# Side-chain swaps in a minibinder against a Streptomyces cyclotransferase

The binder covered a surface made up of a glycine- and proline-containing loop, the tyrosines and short helices around it, and a proline-rich tail. This surface belonged to the target, gamma-L-glutamyl-butirosin B gamma-glutamyl cyclotransferase from Streptomyces. All structures and binding outcomes described here were computed, not measured.

Target sequence: MTGSGLPFFVYGTLLPGRHNHDRFLRGRTSGERPAVLPGALLYEGPGYPYAIEGHGTVHGALVTAAPGSYAELLGILDDLEEYLGPDHPRNLYERVVRRAVPVNGPGSGEPVRAWVYFAAAAVTRSLRTGGTPVPGGNWLTRPPPPAPRTP

Starting binder, 67 residues: MKEIKVTTKSIEQALIKAMRYVEYELKDGENARPYARILREGLRENKGKVEVIRIKLKGFIFYIKLN

Modelled complex:
Amino acid sequence: MTGSGLPFFVYGTLLPGRHNHDRFLRGRTSGERPAVLPGALLYEGPGYPYAIEGHGTVHGALVTAAPGSYAELLGILDDLEEYLGPDHPRNLYERVVRRAVPVNGPGSGEPVRAWVYFAAAAVTRSLRTGGTPVPGGNWLTRPPPPAPRTP
Amino acid sequence: MKEIKVTTKSIEQALIKAMRYVEYELKDGENARPYARILREGLRENKGKVEVIRIKLKGFIFYIKLN
């Protein structure tokens, strides 16, 4: 399958019930399925999460573009995720193909090739040396951030 | 306006630390990304040009030093 038909694995603010889902996804998708992404770790970011490659599991959803909407949706998501092309030095995220696993319904357990936005290289290096993991690799069950200490 | 000092090694760590203050003040469902973009752009624009980067955002003044 070419990249022109791949679903998107989303794991943060684009998840159903989160603020970017309705803004960017509503009306542009034909399916949304709970899924997991093995081989990935989830870290706290600045109010939104970062996934990176690693020995763990990230929880999210597979989102399929509505017919005729794939190119538009891809462009919208690349802009939201600040992806400027492969290995661009200003990337916030890097868009890659990985295998995500639907967790319910027909074909559950069968890996599906999907677009995933991983933290770009510079961000990943920072996370590996000083990042805070998100418990259970699951942004939906993330507790609210604690009050920051007054300096 | 609340003054917050942040000292850290990298733009991303400074951003994460500063955004804890902003995120705590966000209303339920309010989007954090525009605030993070403003902070990141300010940090990128000023890194290496001044010793302490000053950014006003969401009722805070952040004084950020990158080591």

From the binder's first helix, Leu15, Ile16 and Met19 gathered around target Pro46. From its second, Arg33, Ala36 and Arg40 met target Tyr48. Binder Ile4, Tyr21 and Tyr24 lay along the target's tail. Each candidate was made from the best design so far and compared with it.

Candidate 1. R33A probably left the binder holding the target less tightly. In the second helix, the arginine had rested against target Tyr48 and Leu80, hydrogen-bonded to the Leu80 backbone and formed a salt bridge with target Glu81. Alanine kept only the Tyr48 contact, suggesting that length, positive charge or both mattered here.

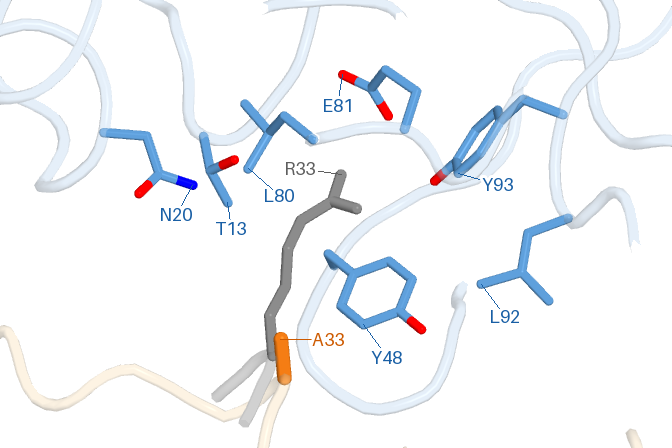
R33A, with the old side chain in gray, the new one in orange and target residues, including Tyr48, Leu80 and Glu81, in blue. Dashes in these pictures mark polar contacts in a single prediction; the text counts only contacts that most of the models share.

Candidate 2. With I16T and R33N in place, the binder was predicted to underperform the starting design. In the first helix, Thr16 touched target Glu44 and Gly45 but gave up isoleucine's contact with Pro46. Binder Asn33, short and neutral, retained only target Tyr48. Either loss could have been responsible.

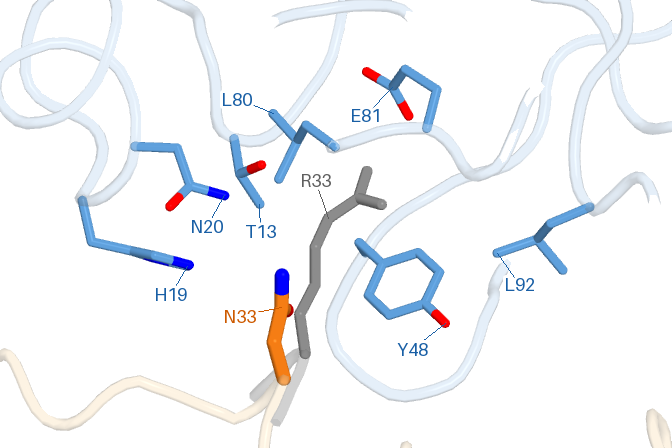
R33N among target Tyr48, Leu80 and Glu81.

Candidate 3. Once I4L and A36I were introduced, the modelled interaction weakened sharply, and the binder could not be placed reliably. Ile4, on its first strand, had touched target Pro151, while Ala36 had sat against target Pro46 and Tyr48. A branched side chain may have overfilled the alanine's space, although the two swaps were not separated.

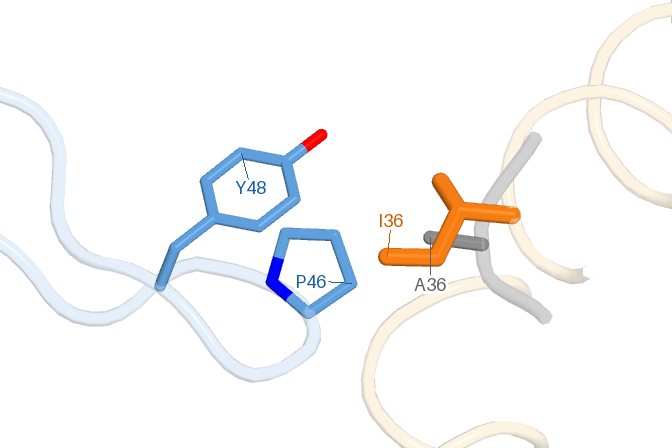
A36I beside target Pro46 and Tyr48.

Candidate 4. Versus the starting design, the M19L variant was probably a far weaker binder. Binder Met19 had leaned on target Pro46, and with leucine no dependable binding arrangement emerged. Both residues are hydrophobic, so methionine's longer, flexible, unbranched shape appeared to be what suited the site.

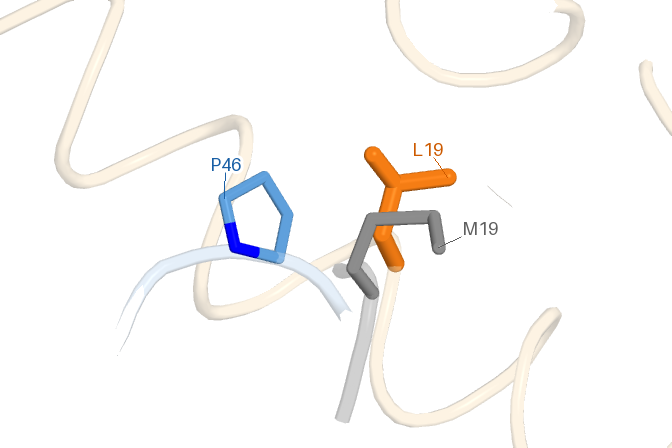
M19L next to target Pro46.

Candidate 5. Y24H and R40E probably left the binder attached about as tightly as before. In a shifted pose, binder His24 touched target Pro145, whereas tyrosine had covered Ala147 and Pro148. Binder Glu40 lost arginine's hydrogen bonds to target Tyr48 and Tyr50. New contacts, including those of binder Lys2 and Ile4 with target Pro148, may have compensated. Neither swap was retained.

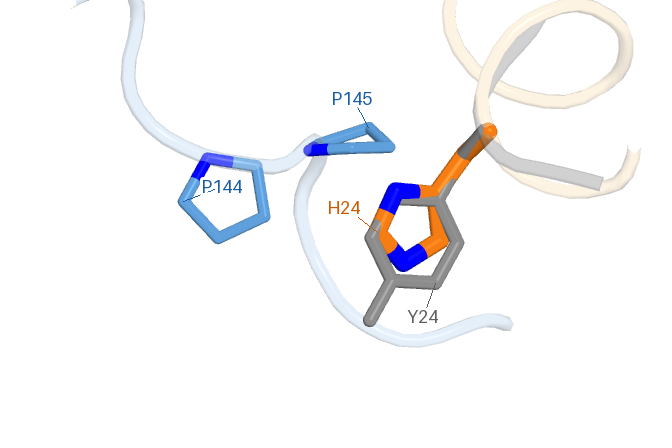
Y24H near target Pro144 and Pro145, with the old binder laid onto the new pose.

Candidate 6. With L15Y and A36F in place, predicted binding fell far below that of the starting design, and no trustworthy pose was found. Both original side chains had touched target Pro46, one from each helix. Aromatic rings plausibly crowded that loop, though either swap alone might have sufficed.

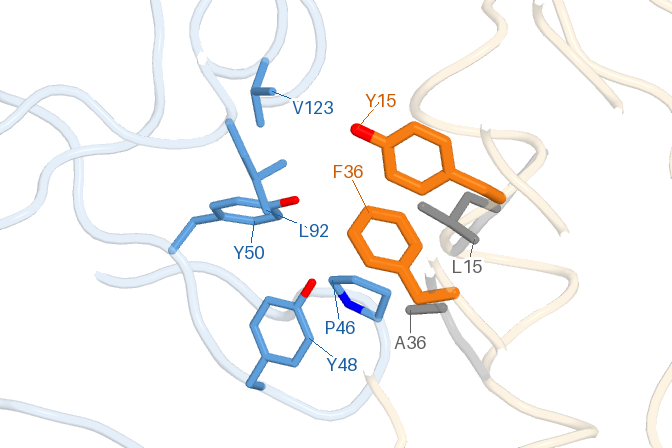
A36F and L15Y with target Pro46, Tyr48 and Tyr50.

Candidate 7. Once L15V and G29E were introduced, the computed interaction strengthened. Binder Val15 preserved the contact with target Pro46 using less bulk. In the loop between the binder's helices, Gly29 had grazed target His19, and Glu29 found no stable partner. Elsewhere, binder Tyr21 gained packing against target Arg149 and binder Glu23 against target Gly47. The contacts did not reveal which swap helped, and both were carried forward.

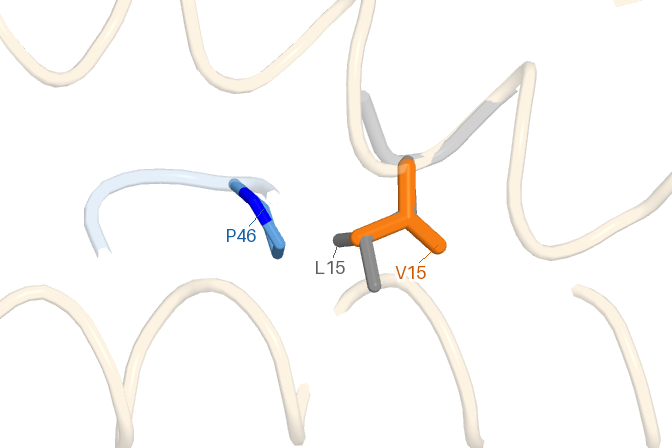
L15V beside target Pro46.

Candidate 8. Versus the best design so far, now candidate 7, the variant with I16M and R33K was probably the weaker binder. Binder Met16 still met target Gly45 and Pro46. Binder Lys33 kept the salt bridge to target Glu81 but lost the hydrogen bond to the Leu80 backbone, and binder Ser10 lost its bond to target Ser126. This comparison alone could not assign the decline to either swap.

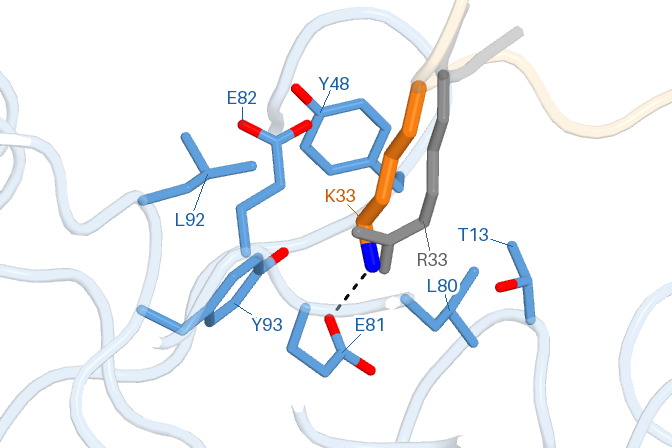
R33K with target Tyr48, Leu80, Glu81 and Glu82.

Candidate 9. S10A probably loosened the binder's hold. Ser10, in the loop before its first helix, had hydrogen-bonded to target Ser126, and alanine lacks the hydroxyl needed for that. The neighbouring binder residues Thr8 and Lys9 picked up contacts, apparently too little to offset this and other losses.

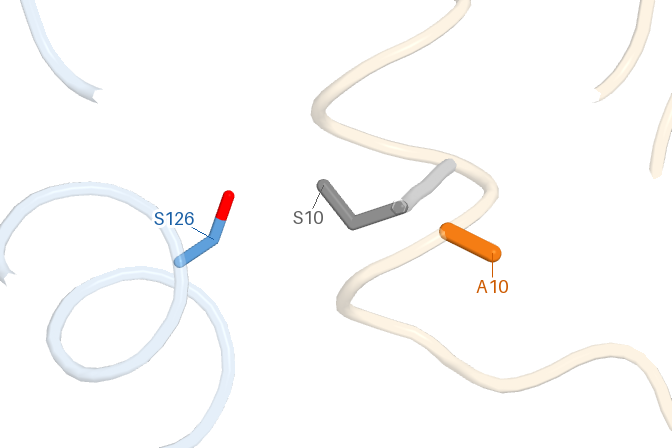
S10A near target Ser126.

Candidate 10. With E3W and I16E in place, the binder was predicted to trail the best design so far by a wide margin. Position 3, on its first strand, only brushed target Pro151 with either residue. Binder Glu16 lost isoleucine's close fit against target Gly45 and Pro46, making a charge on that nonpolar patch the likelier cause.

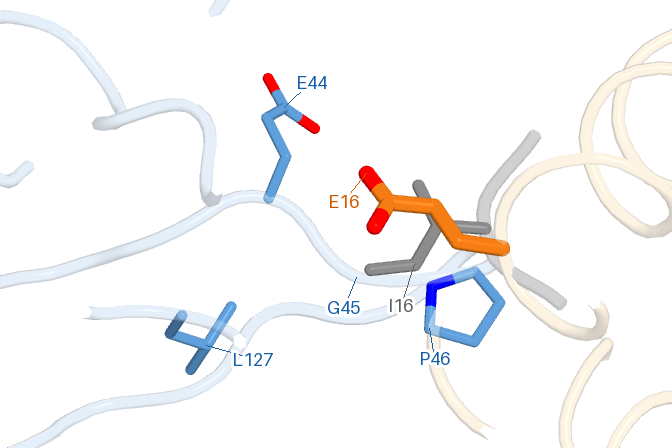
I16E with target Glu44, Gly45, Pro46 and Leu127.

Candidate 11. Once V15F and M19W were introduced, the modelled interaction weakened greatly, leaving the binder's position uncertain. Both swaps put large rings where the first helix had met target Pro46. Crowding was a reasonable explanation, as was the loss of methionine's particular shape.

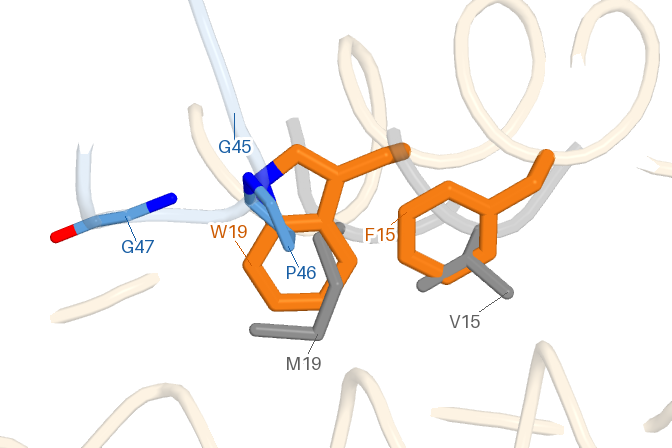
M19W and V15F beside target Gly45, Pro46 and Gly47.

Candidate 12. Versus the best design so far, the variant with N31H and R40V was probably much the weaker binder, and it had no reliable pose. Binder Asn31, in the loop between the helices, had hydrogen-bonded to target Asn20. Binder Arg40 had bonded to target Tyr48 and lain against Leu92. Valine's side chain cannot make such a bond, but its share of the damage remained unknown.

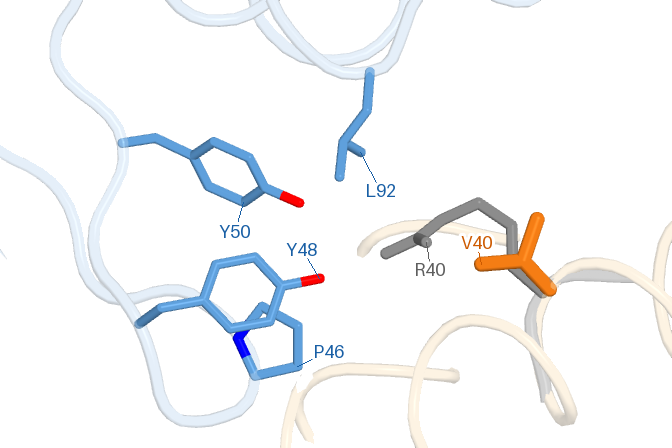
R40V near target Tyr48, Tyr50 and Leu92, with the variant laid onto the earlier design's pose.

Candidate 13. R33K alone probably left the binder gripping the target more tightly, and it was carried forward. Lysine kept the contact with target Tyr48 and the salt bridge to Glu81 while giving up Leu80, so the contacts did not explain the gain. Candidate 8 differed from this design only by I16M, which implicated methionine at binder position 16 in that earlier decline.

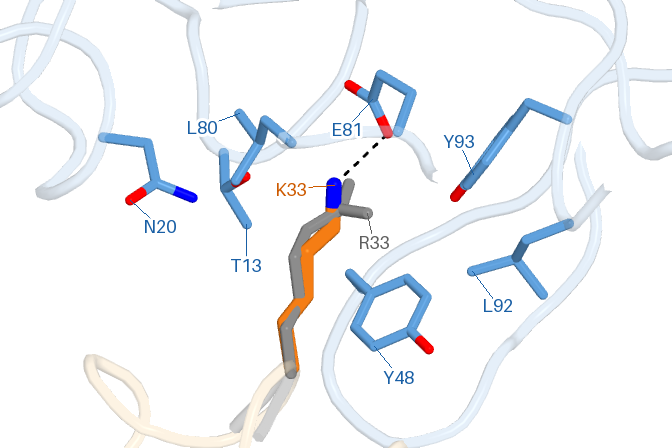
R33K among target Asn20, Tyr48, Leu80 and Glu81.

Candidate 14. With I4A in place, the binder was predicted to underperform candidate 13. Alanine scarcely reached target Pro151, against which isoleucine had rested, suggesting that the first strand needed a larger hydrophobic group there. Farther away, a salt bridge that had by now formed between binder Glu29 and target Arg18 also disappeared.

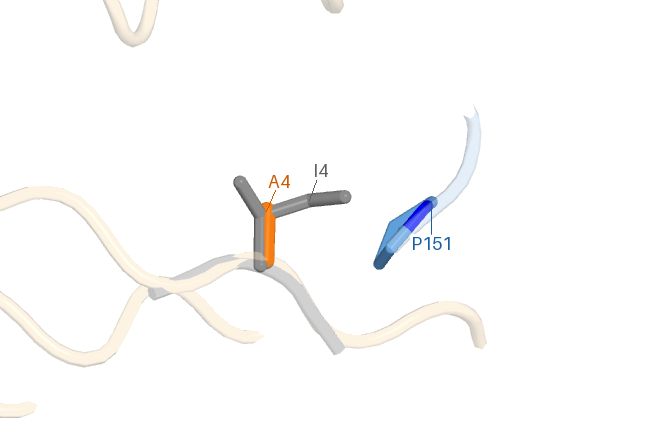
I4A next to target Pro151.

Candidate 15. Once Q13D was introduced, the computed interaction weakened. Gln13, in the binder's first helix, had hydrogen-bonded to target Ser126, which aspartate only skimmed. The shorter, charged side chain probably could not reproduce that bond.

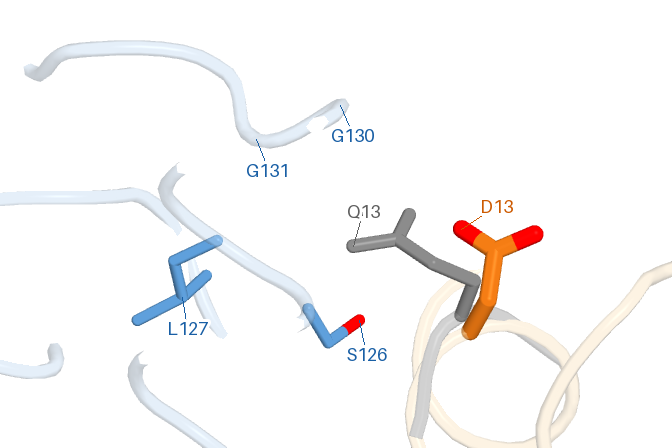
Q13D with target Ser126, Leu127, Gly130 and Gly131.

Candidate 16. Versus the best design so far, the variant with E23L and K33R was probably the stronger binder, and both swaps were kept. In the first helix, Glu23 had been left without a steady partner, whereas leucine lightly touched target Pro46 and Gly47. Binder Arg33 regained target Leu80, and binder Ala32 added a contact with target Tyr48. With arginine restored, this design differed from the lower-ranked candidate 7 only by E23L. The leucine therefore appeared to supply the benefit, perhaps by replacing a charge beside a nonpolar loop.

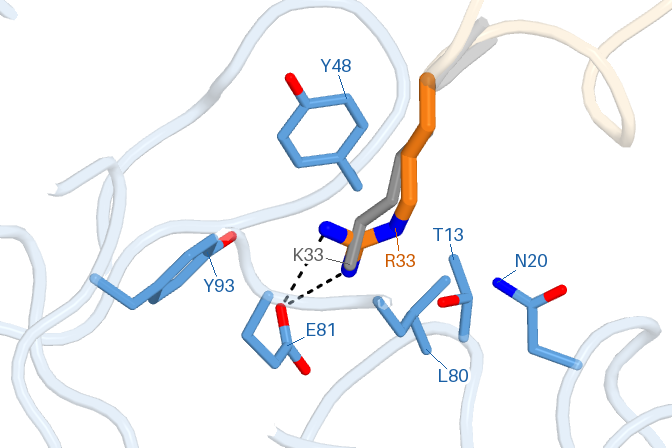
K33R among target Tyr48, Leu80 and Glu81.

Candidate 17. Y24R and R40Q probably left the binder far less tightly bound. Binder Arg24 kept target Pro148 but lost Ala147, consistent with a flat ring suiting the proline-rich tail better. Binder Gln40 lost the hydrogen bond to target Tyr48 and hardly reached Leu92, while binder Ala32 came away from target Gly47 and Tyr48. The effects of the two swaps could not be separated.

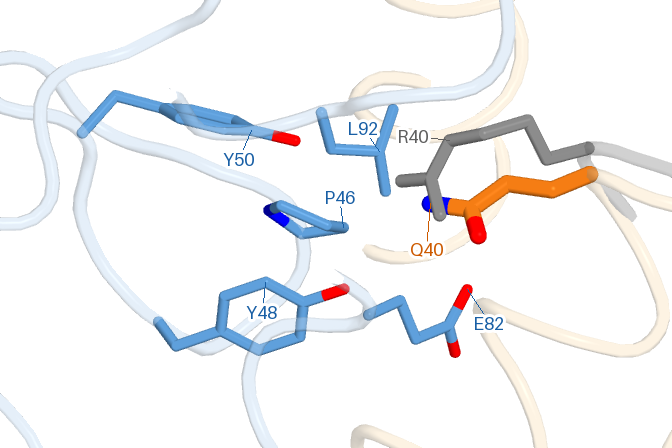
R40Q with target Tyr48, Tyr50 and Leu92.

The best design overall was candidate 16, which differed from the start by L15V, E23L and G29E. It was predicted to bind far better than the starting design, with a confidently modelled interface.

Final binder: MKEIKVTTKSIEQAVIKAMRYVLYELKDEENARPYARILREGLRENKGKVEVIRIKLKGFIFYIKLN

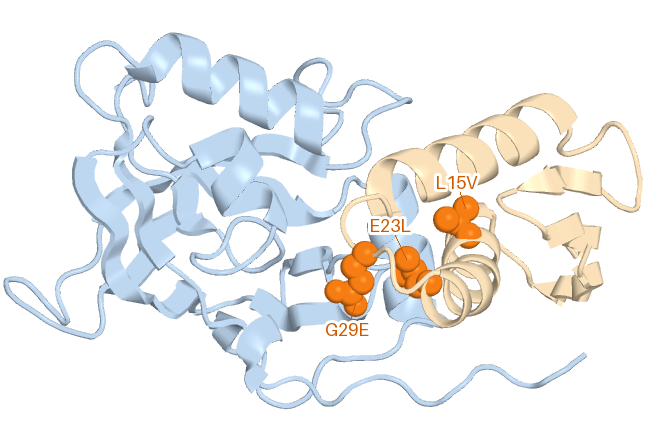
The final complex, with the target in pale blue, the binder in pale orange and the side chains that differ from the start as orange spheres.

The predictions favored a closely fitted nonpolar surface around target Pro46, built from binder Val15, Ile16, Met19 and a small Ala36, with Leu23 at its edge. At binder position 33 they favored a long, positive side chain, arginine or lysine, spanning target Tyr48 and Glu81. They also favored hydrogen bonds from binder Ser10 and Gln13 to target Ser126, and a sizeable hydrophobic residue at binder position 4 against target Pro151. Binder Tyr21 and Tyr24 covered the target's tail and binder Arg40 bonded to target Tyr48, although one shifted pose tolerated replacing the last two together.

On the binder, the predictions disfavored short, neutral residues at position 33, alanine at 4 or 10, aspartate at 13, and even conservative swaps at 16 or 19. Aromatic rings at 15, added bulk at 36 and polar or charged residues at 16 also fared poorly, though that evidence came only from paired swaps.